The target was the protein component of ribonuclease P from Blochmannia, part of the enzyme that trims the 5′ ends of precursor tRNAs. The site combined a largely hydrophobic helix face with neighboring strands and loops that carried several basic residues.

Target sequence: MNRKFLPKRARLLNLNEFIFVFQKPERVKTTGITLFSRSNRLGYPRIGLAISKKYVKYAHERNRIKRHIRETFRTCQHNLLAKDFVLTIRSKEIIYYKNKTLIQELEKLWYHHLC

The binder was a nanobody (VHH), starting from this sequence: QVQLVESGGGLVQPGGSLRLSCVASGFTDNDDSISLYGWFRQAPGKEREGLSRILIYGPDITSYSDSVKGRFTISRDNAKNTVYLQMNSLKPEDTAVYYCARVSSPLLETLKFDYWGQGTQVTVSS

Numbering is sequential along each chain and follows no antibody scheme. Every structure here was predicted and every binding outcome inferred from those structures, with nothing measured. Each step made one mutation in the incumbent, the best design up to that point.

## Step 1: Leu111→Phe

Leu111, in the binder's CDR3, rested against Ile19 and Gln23 of the target helix. Compared with the starting design, Leu111→Phe produced equivalent predicted binding, so leucine stayed.

Phenylalanine met the same two residues, while binder Pro59 lost its contact with target Ser52. The larger ring apparently found nothing extra to cover.

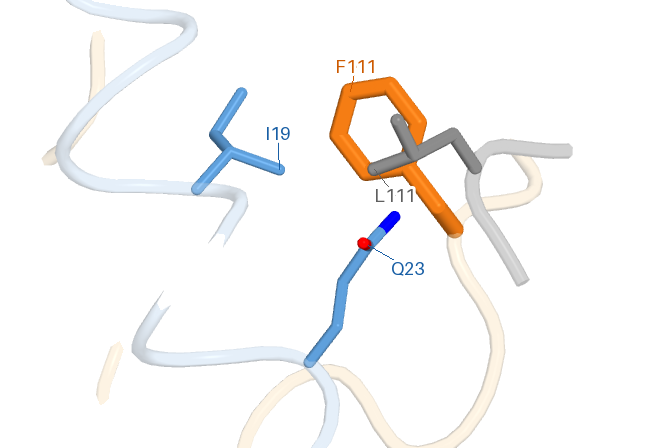
Leu111→Phe beside target Ile19 and Gln23, with the old side chain in gray, the new one in orange and target residues in blue. Dashes in these pictures mark polar contacts in a single prediction; a bond that most other predictions lack is treated as absent in the text.

## Step 2: Arg53→Asn

Arg53 in CDR2 lay against target Leu15 and hydrogen-bonded to target Asn16. In the model, Arg53→Asn appeared to leave the nanobody worse at binding, and it was dropped.

The variant could not be placed reliably on the target. Asparagine can form hydrogen bonds too, but it was probably too short to reproduce arginine's combination of nonpolar stem and far-reaching polar tip.

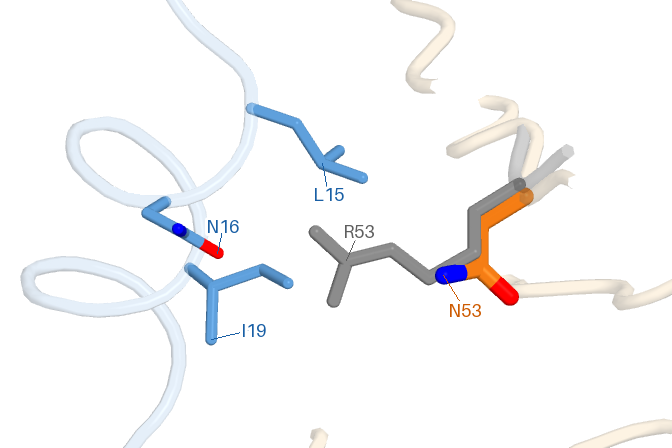
Arg53→Asn with target Leu15, Asn16 and Ile19.

## Step 3: Pro59→Leu

CDR2's Pro59 sat against target Ala50, Ile51 and Ser52, where a strand ran into a loop. When Pro59→Leu was modeled, binding appeared unaffected, and the incumbent stood.

Of those three partners, leucine kept only Ala50, while binder Asp31 gained packing against target Lys54. The gains and losses may have canceled.

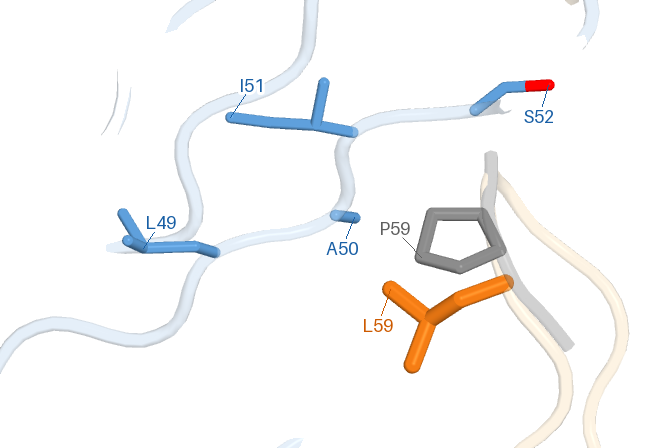
Pro59→Leu with target Leu49, Ala50, Ile51 and Ser52.

## Step 4: Glu109→Tyr

Glu109 in CDR3 only grazed target Gln23. Against the incumbent, Glu109→Tyr gave looser predicted binding and was discarded.

No dependable bound structure emerged, and so faint an original contact did not explain the loss. One possibility is that glutamate's negative charge helped at a distance against this basic target.

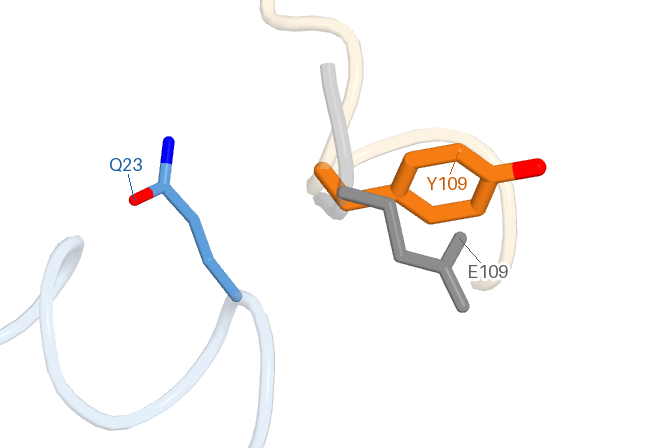
Glu109→Tyr near target Gln23.

## Step 5: Pro59→Ile

Binder Pro59 was still in place against target Ala50, Ile51 and Ser52. In the model, Pro59→Ile left the nanobody better at binding, and this variant became the incumbent.

Isoleucine contacted both Ala50 and Ile51 of the target, and binder Leu55 picked up target Phe18. Since leucine had brought no gain here, shape probably mattered more than hydrophobicity alone. Isoleucine branches closer to the backbone, which may have let it keep the Ile51 contact that leucine missed.

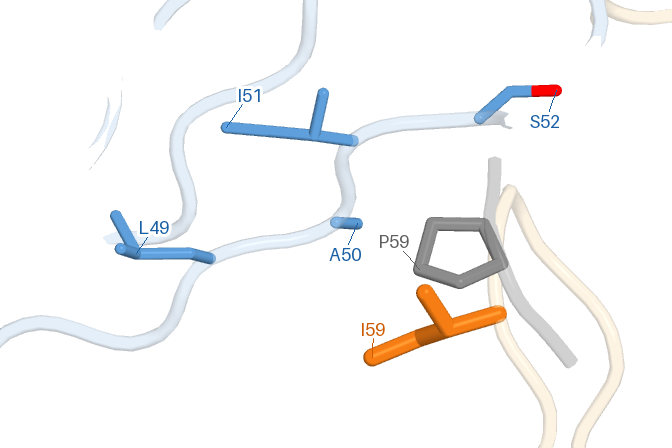
Pro59→Ile alongside the target stretch from Leu49 to Ser52.

## Step 6: Gly58→Ser

Next door in CDR2, Gly58 made only glancing contact with target Ser52. The mutation modeled here was Gly58→Ser, and it appeared to leave binding unchanged. Glycine was retained.

Serine packed against target Ala50, hydrogen-bonded to target Thr88 and made a backbone hydrogen bond with Ser52. Polar groups give up bonds to water when they enter an interface, so these additions may only have repaid that cost.

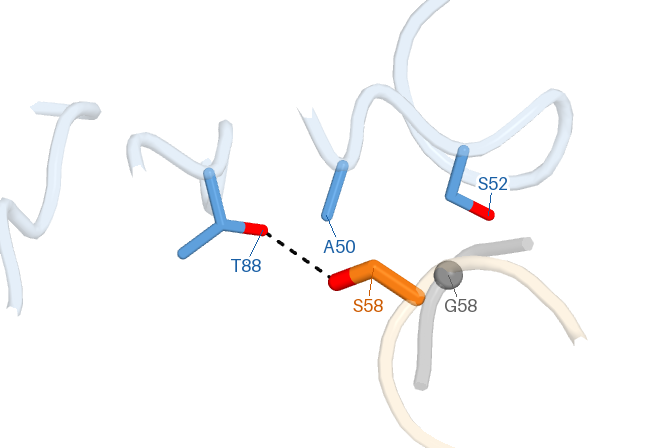
Gly58→Ser with target Ala50, Ser52 and Thr88.

## Step 7: Leu55→Phe

Leu55 in CDR2 nestled among Leu15, Phe18 and Phe22 on the target helix. Relative to the incumbent, Leu55→Phe produced far looser predicted binding and was rejected.

There was no trustworthy complex to inspect. A rigid aromatic ring was likely too bulky for a space that leucine already filled.

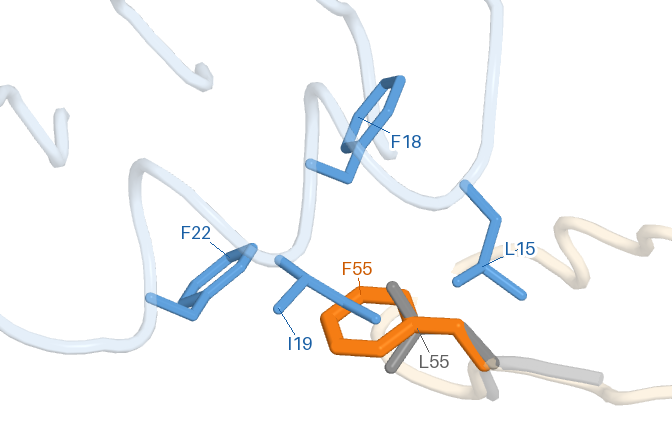
Leu55→Phe with target Leu15, Phe18, Ile19 and Phe22.

## Step 8: Leu55→Met

This mutation replaced the same binder leucine, with its contacts to target Leu15, Phe18 and Phe22. In the model, Leu55→Met left the nanobody no better or worse at binding, so leucine remained.

Methionine preserved all three contacts. Its flexible, unbranched chain could presumably adapt to a space that phenylalanine could not.

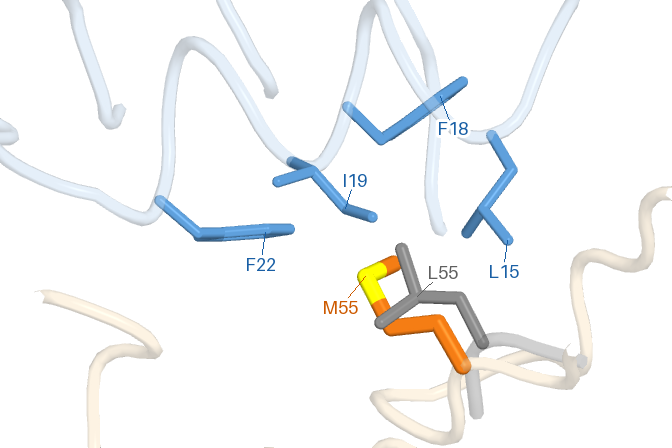
Leu55→Met among target Leu15, Phe18, Ile19 and Phe22.

## Step 9: Leu107→Glu

Leu107 in CDR3 leaned on target Pro25, just beyond the helix. Once modeled, Leu107→Glu appeared to enhance binding, and it was carried forward.

Glutamate merely brushed target Phe22 and Gln23, so direct contacts did not account for the gain. Target Arg27 lay nearby, however, and an acidic side chain plausibly suited that positively charged edge of the site.

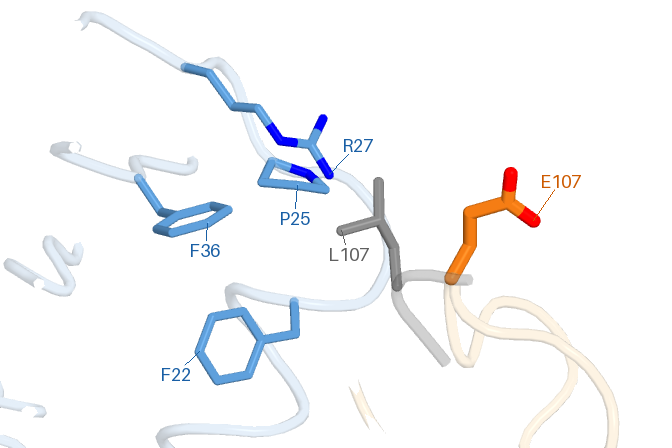
Leu107→Glu with target Phe22, Pro25, Arg27 and Phe36.

## Step 10: Pro106→Leu

The adjacent binder residue, Pro106, had no consistent contact with the target. Compared with the incumbent, Pro106→Leu produced tighter predicted binding, and it joined Ile59 and Glu107 in the design.

Leucine skimmed target Ile19, Phe22 and Gln23, while binder Leu111 lost its packing against Gln23. These light contacts offered only a partial explanation. Removing proline's backbone constraint may also have let CDR3 settle more comfortably.

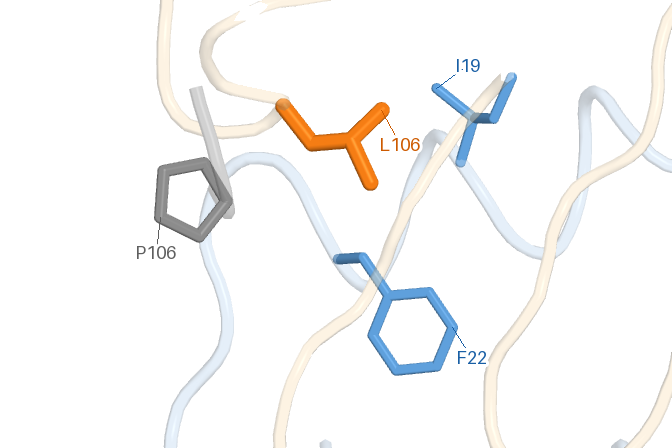
Pro106→Leu near target Ile19 and Phe22, with the old binder laid onto the new pose.

## Step 11: Leu36→Thr

Leu36 in CDR1 spanned target Leu15 and Ile19, one helical turn apart. In the model, Leu36→Thr left the nanobody much worse at binding, and the incumbent held.

The prediction did not settle on a convincing arrangement. Threonine is shorter and partly polar, so it probably could not cover those two hydrophobic side chains.

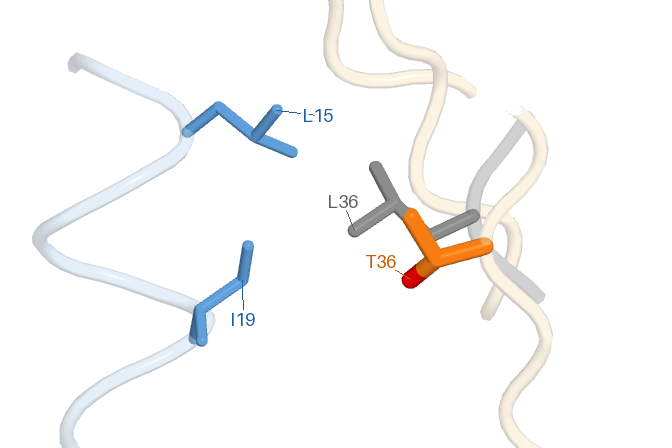
Leu36→Thr with target Leu15 and Ile19.

## Step 12: Leu106→Phe

The binder's new Leu106 lightly touched target Ile19, Phe22 and Gln23. Modeling Leu106→Phe suggested impaired binding, so leucine was kept.

Phenylalanine packed more fully against Ile19 and Gln23, and binder Leu55 also reached target Ile19. However, a salt bridge that the incumbent now made between binder Glu107 and target Arg27 disappeared. The ring may have shifted the loop, trading a valuable charge pair for less useful packing.

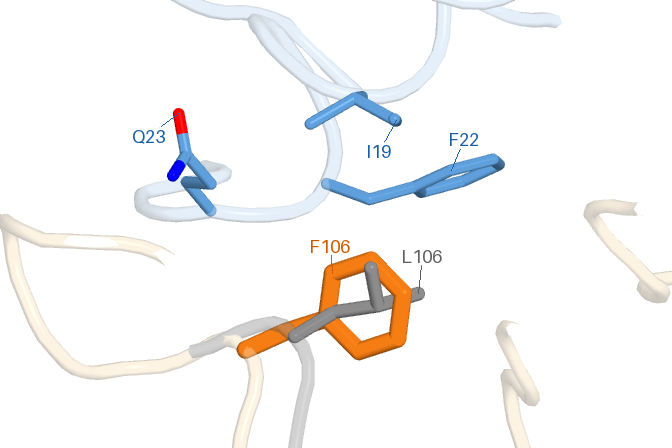
Leu106→Phe with target Ile19, Phe22 and Gln23.

## Step 13: Glu107→Leu

This mutation restored the starting residue at binder position 107, where glutamate was paired with target Arg27. Against the incumbent, Glu107→Leu gave looser predicted binding and was not adopted.

Leucine returned to target Pro25, with no salt bridge. Binder Leu108 also lost its backbone hydrogen bond to target Gln23, although binder Asp31 gained a hydrogen bond to target Tyr55. Together with step 9, this suggested that charge was worth more here than hydrophobic contact.

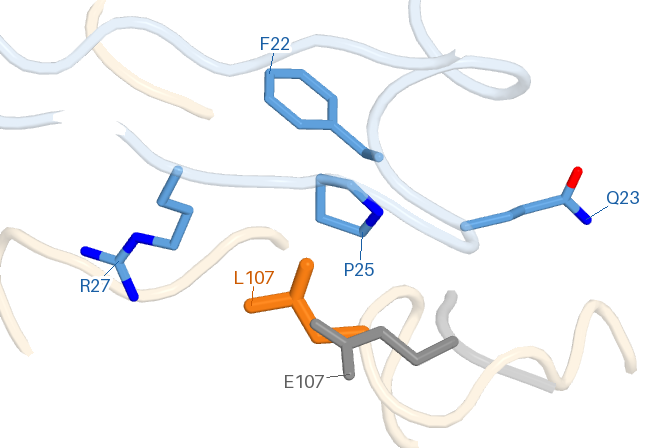
Glu107→Leu with target Phe22, Gln23, Pro25 and Arg27.

## Step 14: Ile34→Ser

Ile34 in CDR1 pressed against target Phe22. In the model, Ile34→Ser appeared to leave the nanobody far worse at binding, and isoleucine stayed.

The variant's position on the target was too uncertain to read contacts from. A small polar serine would likely leave a gap beside the phenylalanine ring, and it might also support CDR1 less well.

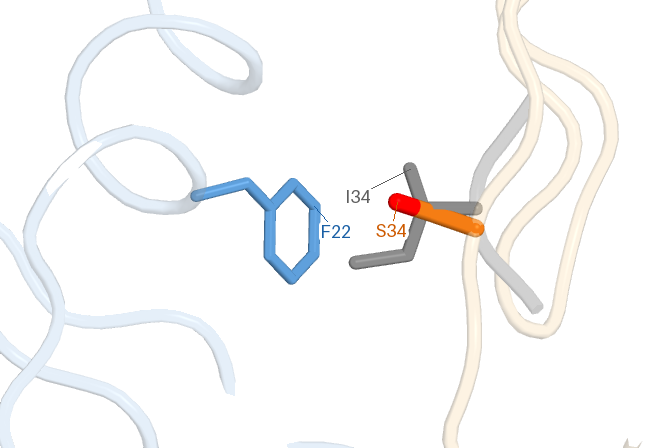
Ile34→Ser beside target Phe22.

## Step 15: Tyr57→Arg

Tyr57 in CDR2 lay between the target's helix and strands, contacting Phe22, Phe36 and Thr88. The modeled Tyr57→Arg mutation appeared to impair binding severely and was set aside.

Arginine kept target Phe22 and Thr88 but lost Phe36, and binder Asp32 lost its salt bridge with target Arg90. A positive charge was probably unwelcome in a mostly hydrophobic spot so close to a target arginine.

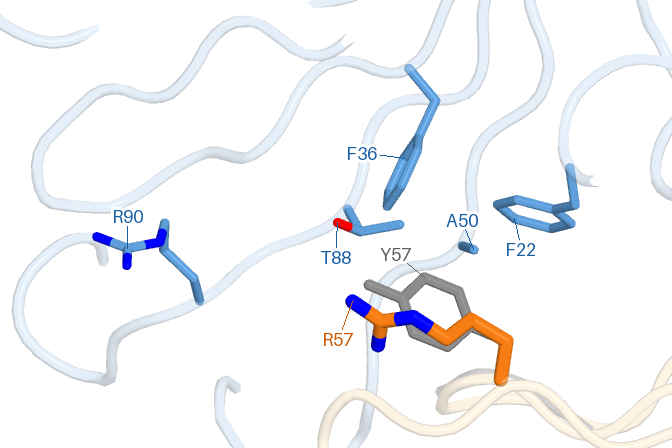
Tyr57→Arg with target Phe22, Phe36, Ala50, Thr88 and Arg90.

## Step 16: Tyr57→Ile

The same binder tyrosine, still against target Phe22, Phe36 and Thr88, was next replaced by isoleucine. Compared with the incumbent, Tyr57→Ile produced tighter predicted binding, and the variant took over.

Isoleucine contacted target Phe18, Phe22 and Ala50. Elsewhere, binder Ile34, Leu106 and Glu107 gained packing against target Phe36, Phe22 and Pro25, respectively. A more compact nonpolar residue seemingly let all three CDRs fit more closely around the site.

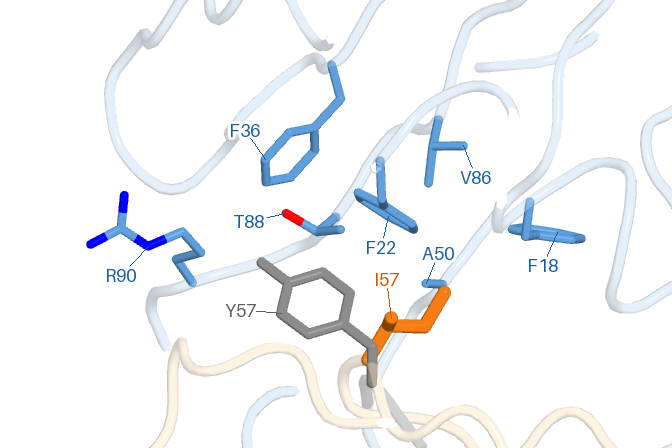
Tyr57→Ile with target residues including Phe18, Phe22, Phe36, Ala50 and Thr88.

## Step 17: Ile57→Val

Binder Ile57 now sat against target Phe18, Phe22 and Ala50. In the model, Ile57→Val left the nanobody binding about as well as before, so isoleucine was retained.

Valine, one carbon smaller, kept Phe22 and Ala50 but lost Phe18, and binder Leu106 no longer packed against target Phe22. The compact, branched shape common to both residues may have mattered more than those particular contacts.

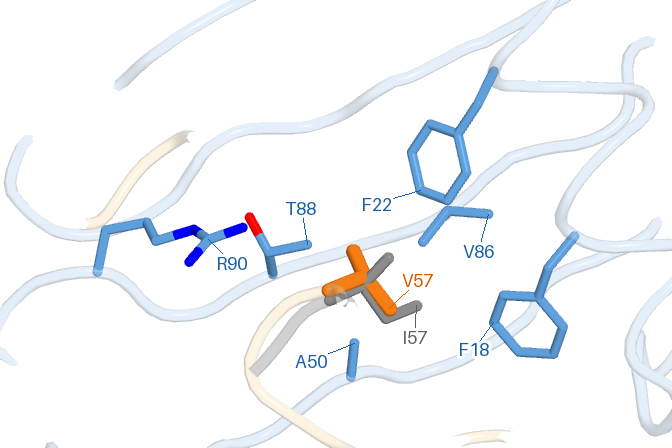
Ile57→Val with target residues including Phe18, Phe22, Ala50 and Val86.

## The resulting design and its interface

The best design overall was the incumbent from step 16, which carried Tyr57→Ile, Pro59→Ile, Pro106→Leu and Leu107→Glu. It ranked far above the start in predicted binding, and its interface was modeled with confidence.

Final sequence: QVQLVESGGGLVQPGGSLRLSCVASGFTDNDDSISLYGWFRQAPGKEREGLSRILIIGIDITSYSDSVKGRFTISRDNAKNTVYLQMNSLKPEDTAVYYCARVSSLELETLKFDYWGQGTQVTVSS

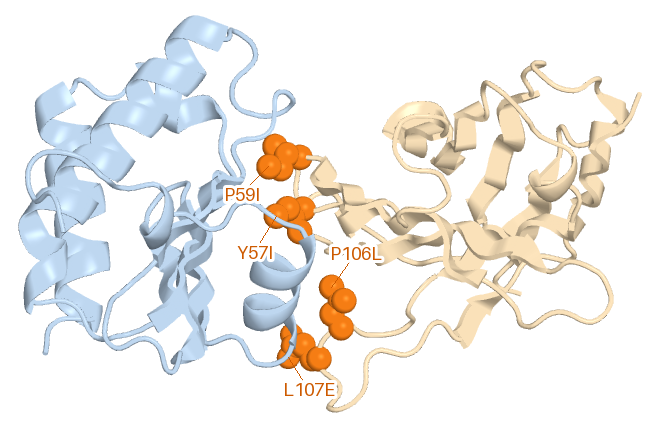
The whole final complex, with the target in pale blue, the binder in pale orange and side chains that differ from the start as orange spheres.

Above all, the predictions favored a closely fitted aliphatic surface over target Leu15, Phe18, Ile19 and Phe22. Binder Ile34, Leu36, Leu55 and Ile57 formed its center, flanked by Ile61, Leu106 and Leu111. Methionine served equally at 55, valine at 57 and phenylalanine at 111. At 59, facing target Ala50 and Ile51, isoleucine was preferred to proline or leucine.

Around that patch, the predictions favored complementary polar residues: binder Arg53 reaching target Asn16, binder Glu107 pairing with target Arg27, and glutamate over tyrosine at 109. Binder Asp31 also formed a salt bridge with target Lys54, though, like Ile61, it was never varied.

The changes to avoid, on these predictions, were small polar residues at binder positions 34 and 36, phenylalanine at 55 or 106, arginine at 57, shortening Arg53 to asparagine, and replacing either CDR3 glutamate with a bulky neutral residue. The modeled target wanted medium-sized nonpolar side chains on its helix face and acidic ones toward its basic rim.